Student: The target is a two-component transcriptional regulator of the LuxR family, from Bacteroidota.

Target sequence: MKRIIIADDHSFIRLGIIQILKDEYPTVEITEVGDGESLIKTVIQQDFDLVITDLEMPGRSGLDALVQIKLIKPSLPVLVLSIYTEELYAVRVLKAGASG

Starting antibody Fv: VH: EVQLQESGPSLVKPSQTLSLTCSVTGDSSTSFYWSWIRKFPGNKLEYMGYISSRGYTEYHPSLKSRISITRDTSKNQHYLQLSSVTTEDTATYYCANESLDYWGEGTLVTVSA VL: DIVLTQSPATLSVTPGDSVSLSCRASQSVYKMLHWYQQKSHESPRLLIKYTNQLDSGIPSRFSGSGSGTDFTLSINSVETEDFGMYFCQQSFEYPYTFGGGTKLEIK

Computed backbone of the complex, before any changes:
Amino acid sequence: MKRIIIADDHSFIRLGIIQILKDEYPTVEITEVGDGESLIKTVIQQDFDLVITDLEMPGRSGLDALVQIKLIKPSLPVLVLSIYTEELYAVRVLKAGASG
Amino acid sequence: EVQLQESGPSLVKPSQTLSLTCSVTGDSSTSFYWSWIRKFPGNKLEYMGYISSRGYTEYHPSLKSRISITRDTSKNQHYLQLSSVTTEDTATYYCANESLDYWGEGTLVTVSA
Amino acid sequence: DIVLTQSPATLSVTPGDSVSLSCRASQSVYKMLHWYQQKSHESPRLLIKYTNQLDSGIPSRFSGSGSGTDFTLSINSVETEDFGMYFCQQSFEYPYTFGGGTKLEIK
């Protein structure tokens, strides 16, 4: 079972990514947060296989969140979305994490 | 690298609005959040708030009713407005980037009758 | 708000001494603790980010350690240009907060 956390203030982009992940991993558990502080605190408290974060969100940037998550959980993959959808990359990162 | 410079009046009367400009030059391509910080007499530092490129803002709870941070992306400028000032708002005001590794020179603002 | 308590408030030393400055947080900030130096009439200068990462251009005599609630900035063999104020700052939880500072002064 894959556990994914998505941090994004834009519901339209989030829905698209969620649907692609559910098509690839039908039993995936998805946690959604709307800001950088909630992202960091949730990642500290729970285990995930992948973090997907917007580059710019309330509280802190996705780049800053990436740095902080890597300090706390170095093995947790983080995908930072910039200007377009990264659905294919999210699946590739999950597959890479499972083999590594 | 990024350079920041504060500008605005150095003297403001009580009950007026303090207005400052932060001008950003240099390579800001990886900077999406811009902060305002102030240092009181006696060396107390206070993080006042930020604005992001998309316009997200968060303000220190004690300032929430009096503060506004805005931006003009065409000028690479960010603005601080603090209304209803008192002598307790006398401080050196700084702008900085998200990680607070680039700071402006700071500008002393004195609130005095 | 997360309160950062720095000690001592003032530290008087002779150049060449080694010193440690303490910062204690009122709740865990994990590793999201940063150290700044501020000399008279200058802006704060980032020294250490994320507990123990030297910022670019900072001399190796500066180092940081700790985690959670207890953090230390160490200066090995203090130089004359090191005198000034030192602040810790947390970026774990909004509003970001600073410690009250430690003044490093010549004995």

Tutor: None of these binders has been made or assayed, so every structure and binding effect here is a prediction.

Student: Numbering each chain sequentially, what does heavy-chain E98K in CDR-H3 do?

Tutor: The calculation is indifferent to it. E98 hydrogen-bonds to target S61 but sits near the like-charged D64. Lysine instead bonds to the target's G59 backbone and lies against R60. Light-chain Y50 gains a bond to target Q68, while light-chain S91 loses its bond to R60. The trades seem to cancel, and the starting design remains the template.

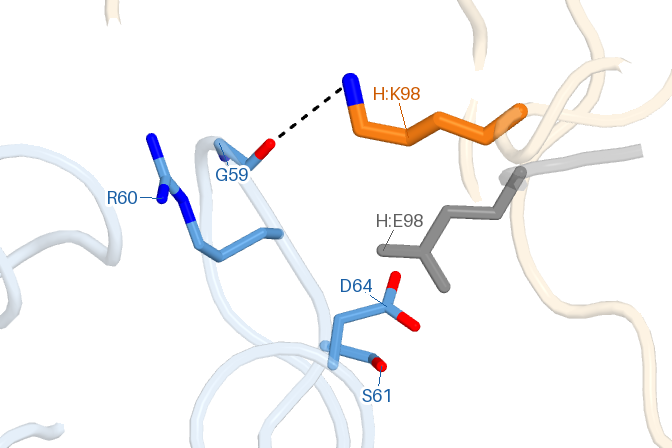
Heavy-chain E98K near target G59, R60, S61 and D64, with the old side chain gray, the new one orange and target residues blue. Throughout, dashed lines are the polar contacts of just the one model drawn; the text goes by what most predictions agree on, which may be fewer bonds.

Student: What about heavy-chain R54W, in CDR-H2?

Tutor: It is strongly disfavored. R54 forms a salt bridge with target D54, touches H10 and hydrogen-bonds with E56. With tryptophan, no reliable binding pose emerges. A bulky, uncharged ring probably suits this acidic patch poorly.

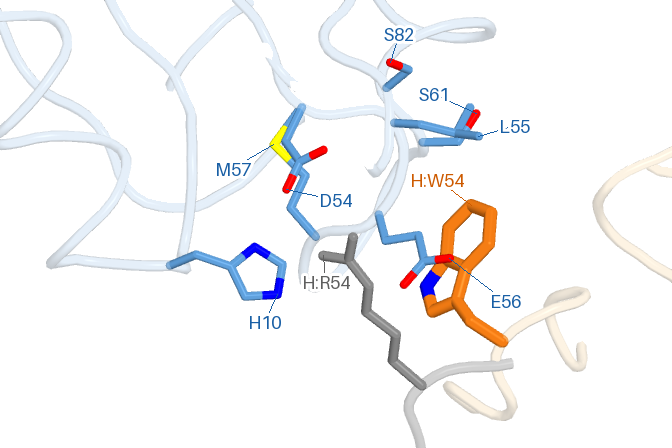
Heavy-chain R54W with target H10, D54, E56 and nearby residues.

Student: And next door, heavy-chain G55L?

Tutor: The calculation sees little difference. Glycine only grazes target E56, and leucine finds no lasting contact, so the added side chain appears to contribute nothing.

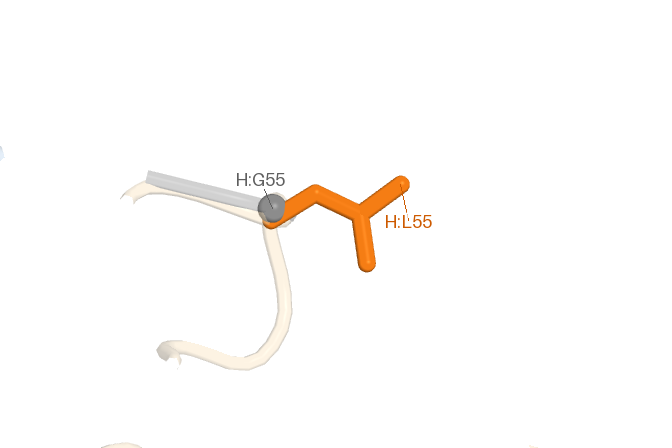
Heavy-chain G55L, with no target residue close enough to draw.

Student: How does heavy-chain R54K fare?

Tutor: About level with the template, so arginine stays. Lysine forms a salt bridge with target D9 in place of D54, and its backbone still bonds to E56, although light-chain F92 loses contact with target K41. Taken with tryptophan, this suggests that a flexible positive side chain matters more than which aspartate it reaches.

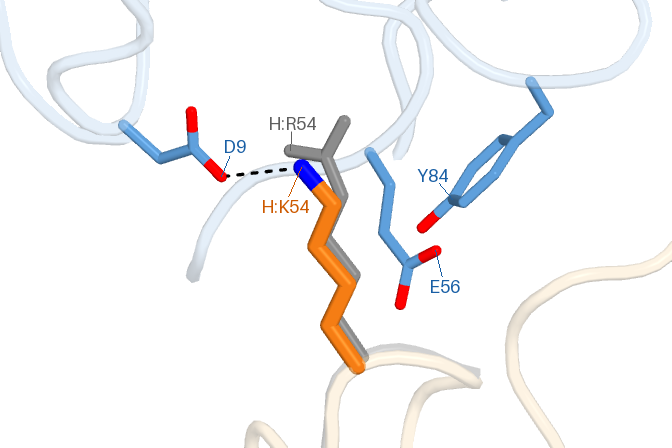
Heavy-chain R54K with target D9, E56 and Y84, the old binder laid onto the new pose.

Student: What happens with heavy-chain S53N?

Tutor: This replacement is neutral in the calculation. Both residues bond to target E56 through their own backbone, which likely explains why the side chain makes little difference.

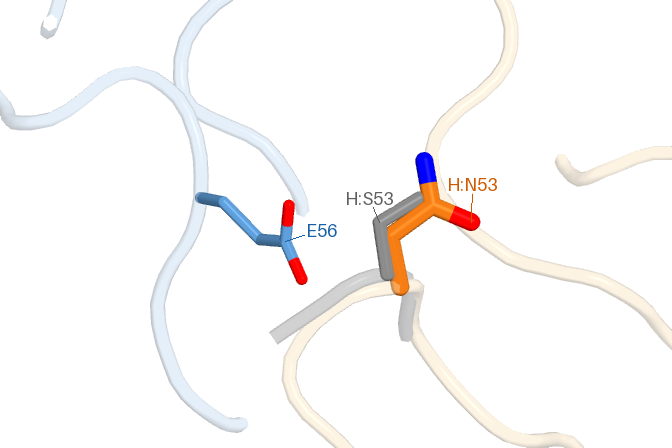
Heavy-chain S53N beside target E56.

Student: What does light-chain Y30W do in CDR-L1?

Tutor: It is neither favored nor disfavored. Y30 rests against I44 on a target helix. Tryptophan keeps that contact and reaches I72 on another helix, but the wider hydrophobic coverage brings no predicted benefit.

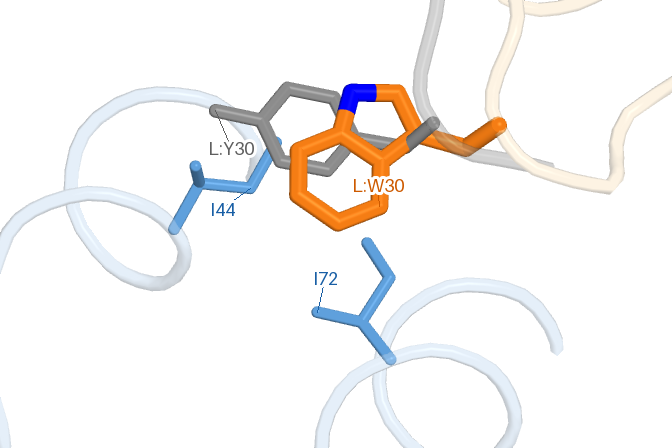
Light-chain Y30W with target I44 and I72.

Student: And light-chain Y30R?

Tutor: The calculation disfavors it heavily. Arginine still touches target I44, but light-chain M32 loses target I72, and light-chain F92 loses target K41 and I44. An aromatic ring here seems to support a hydrophobic cluster that a charged side chain unsettles.

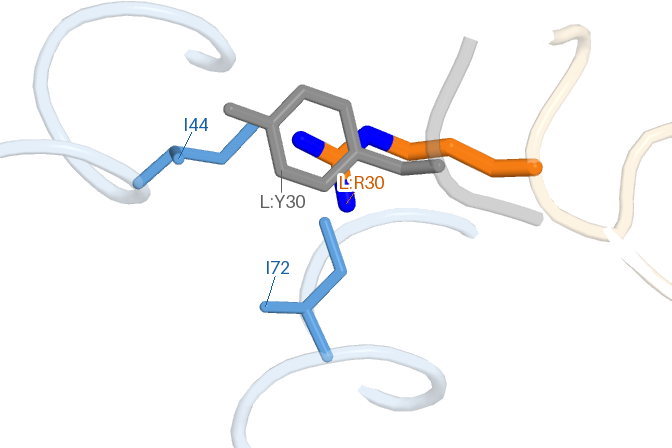
Light-chain Y30R with target I44 and I72.

Student: How about light-chain Y50W, in CDR-L2?

Tutor: It comes out roughly even. Y50 hydrogen-bonds to target D64 and leans on V67 and L71. Tryptophan gives up the bond, keeps both hydrophobic contacts and adds Q68, so extra packing may offset the missing hydroxyl.

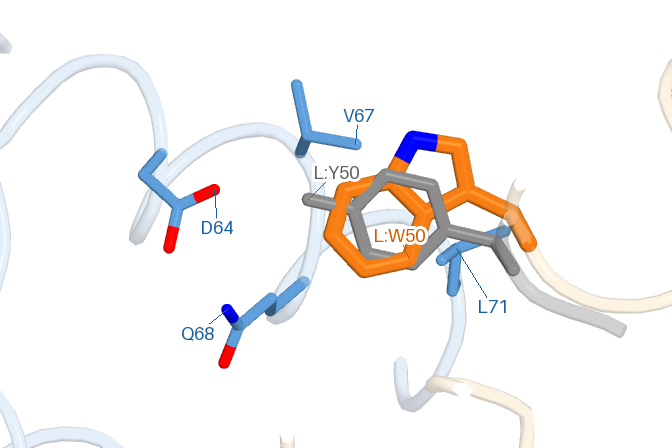
Light-chain Y50W with target D64, V67, Q68 and L71.

Student: What comes of heavy-chain S52R, in CDR-H2?

Tutor: That variant is sharply disfavored. The small serine sits against target E56 and hydrogen-bonds to it, whereas arginine leaves the complex without a dependable pose. Although its charge complements glutamate, there is probably too little room beside this target loop.

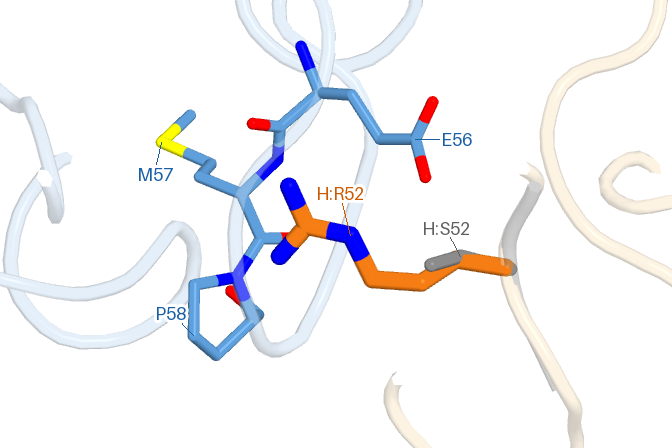
Heavy-chain S52R with target E56, M57 and P58, the variant laid onto the earlier design's pose.

Student: And light-chain S91N, in CDR-L3?

Tutor: It is favored by the calculation and becomes the template. The backbone at 91 keeps its hydrogen bond to target R60 and adds one to Q68. That may outweigh the loss of target K41, both as a contact for light-chain F92 and as a salt-bridge partner for light-chain E93. Since the new bond uses the backbone, asparagine may act by adjusting how the loop sits.

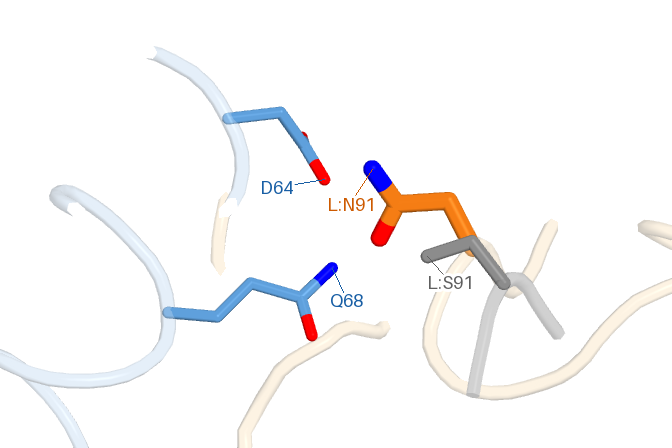
Light-chain S91N with target D64 and Q68.

Student: With N91 in place, what does light-chain F92L do?

Tutor: The calculation disfavors it. Leucine preserves the backbone bond to target R60 but loses phenylalanine's contact with I44. Light-chain Y50 gains a bond to target D64, apparently without making up the difference. The smaller side chain seems too short for the hydrophobic patch.

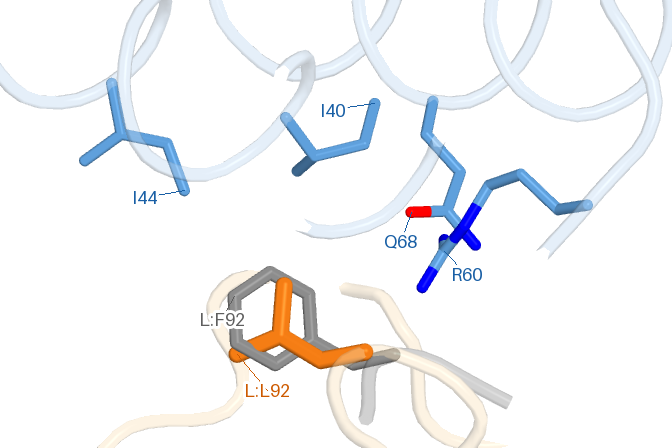
Light-chain F92L with target I40, I44, R60 and Q68.

Student: What about heavy-chain S52T?

Tutor: This one is disfavored. Threonine touches and bonds to target E56 as serine does, but heavy-chain Y56 loses its contact with that glutamate. Light-chain Y50 gains a bond to target D64, and light-chain E93 recovers target K41 while approaching the like-charged E37. These mixed shifts give no clear explanation, though crowding by the extra methyl would fit the arginine result.

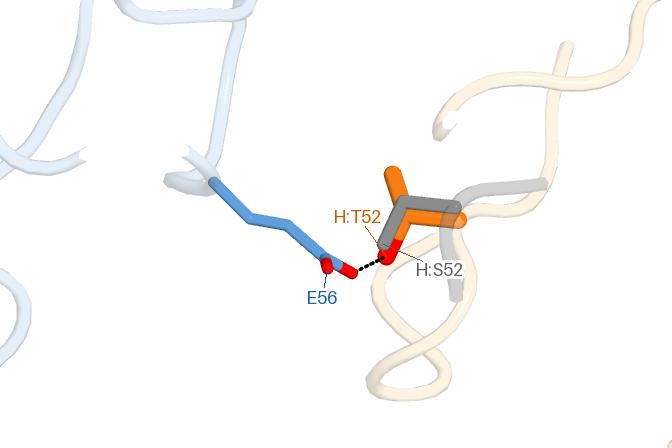
Heavy-chain S52T beside target E56.

Student: How does light-chain Y94L, in CDR-L3, turn out?

Tutor: The calculation favors it, and it joins N91 in the template. Y94 only brushes target E37, whereas leucine nestles against E37 and G59 and bonds to E37 through its backbone. Elsewhere, heavy-chain R54 gains a salt bridge with target D9, heavy-chain E58 bonds to the target's G59 backbone, and light-chain F92 reaches target I40. The smaller residue may let both chains settle more snugly.

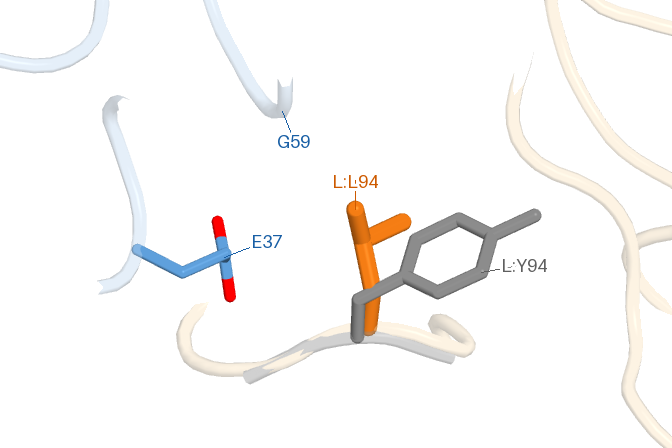
Light-chain Y94L with target E37 and G59, the old binder laid onto the new pose.

Student: What is the effect of heavy-chain E58P, in CDR-H2?

Tutor: It is disfavored by a wide margin. Proline loses the bond to the target's G59 backbone and makes no stable contact. Heavy-chain Y50 and S52 lose their packing against target G59 and E56 respectively, and light-chain L94 loses its bond to target E37. New bonds from heavy-chain S53 to target E56 and light-chain Y50 to target D64 do not rescue it. Proline's rigid backbone may distort the surrounding binding surface.

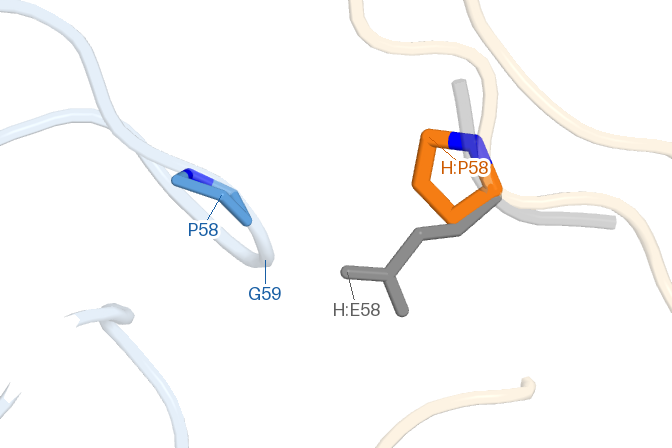
Heavy-chain E58P with target P58 and G59.

Student: And light-chain N91Y?

Tutor: Tyrosine is disfavored here. It touches and hydrogen-bonds to target D64, which heavy-chain E98 now also contacts, and it keeps the backbone bond to Q68. However, the bond to R60 goes. So do the heavy-chain R54 bridge to target D9 and the contacts of light-chain Y30 and F92 with target I72 and I40. The large ring plausibly nudges the binder out of position.

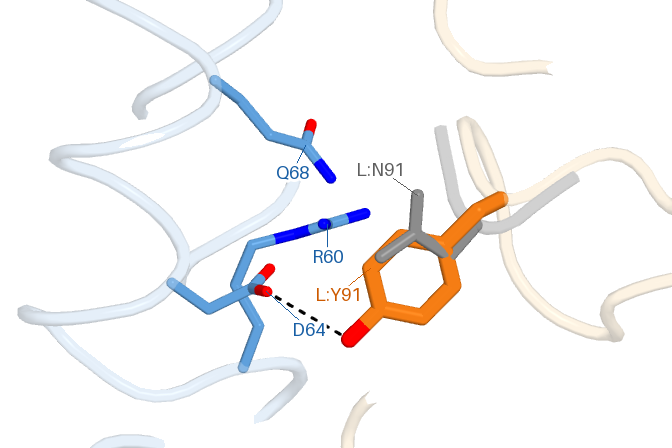
Light-chain N91Y with target R60, D64 and Q68.

Student: What does light-chain M32K do, in CDR-L1?

Tutor: The calculation strongly disfavors it. M32 lies along a target helix, against Q68, L71 and I72, and with lysine no credible pose is found. The side chains are similar in length, so the likely trouble is placing a charge against a largely nonpolar surface.

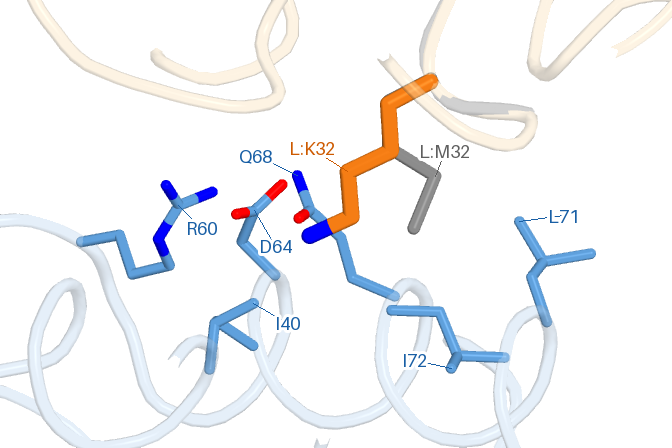
Light-chain M32K with target Q68, L71, I72 and nearby residues, the variant laid onto the earlier design's pose.

Student: Which design is best overall?

Tutor: The one carrying light-chain S91N/Y94L. The calculation favors it greatly over the start and models its interface with confidence.

Final sequence: VH: EVQLQESGPSLVKPSQTLSLTCSVTGDSSTSFYWSWIRKFPGNKLEYMGYISSRGYTEYHPSLKSRISITRDTSKNQHYLQLSSVTTEDTATYYCANESLDYWGEGTLVTVSA VL: DIVLTQSPATLSVTPGDSVSLSCRASQSVYKMLHWYQQKSHESPRLLIKYTNQLDSGIPSRFSGSGSGTDFTLSINSVETEDFGMYFCQQNFELPYTFGGGTKLEIK

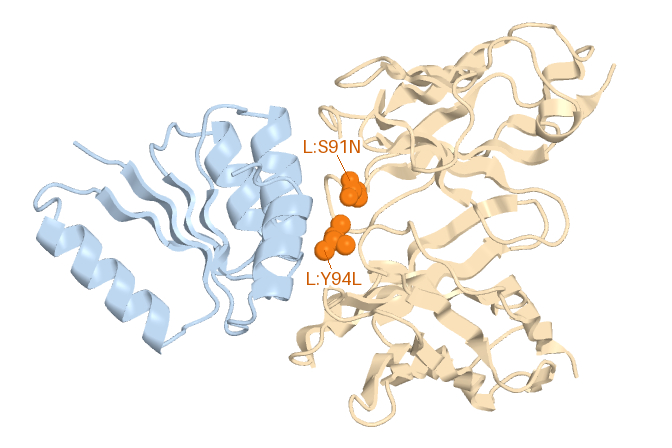
The whole final complex, with the target pale blue, the binder pale orange and side chains that differ from the start as orange spheres.

Student: So what does this target want from a binder?

Tutor: The predictions favor a close, polar fit around the target loop from L55 to S61. Heavy-chain F32, Y33, Y50 and Y56 surround it with aromatic rings, and heavy-chain S52 and E58 supply hydrogen bonds. Position 52 does best as a small serine, while heavy-chain 54 suits arginine or lysine, facing target D9 and D54.

On the target helices, the predictions favor hydrophobic cover for I40, I44, V67, L71 and I72: aromatics at light-chain 30, 50 and 92, and methionine at 32. In CDR-L3, they prefer asparagine at 91 and leucine at 94, whose backbones bond to target R60, Q68 and E37.

They argue against positive charge at light-chain 30 or 32, tyrosine at light-chain 91 and leucine at light-chain 92. In the heavy chain, avoid enlarging 52, or placing tryptophan at 54 or proline at 58.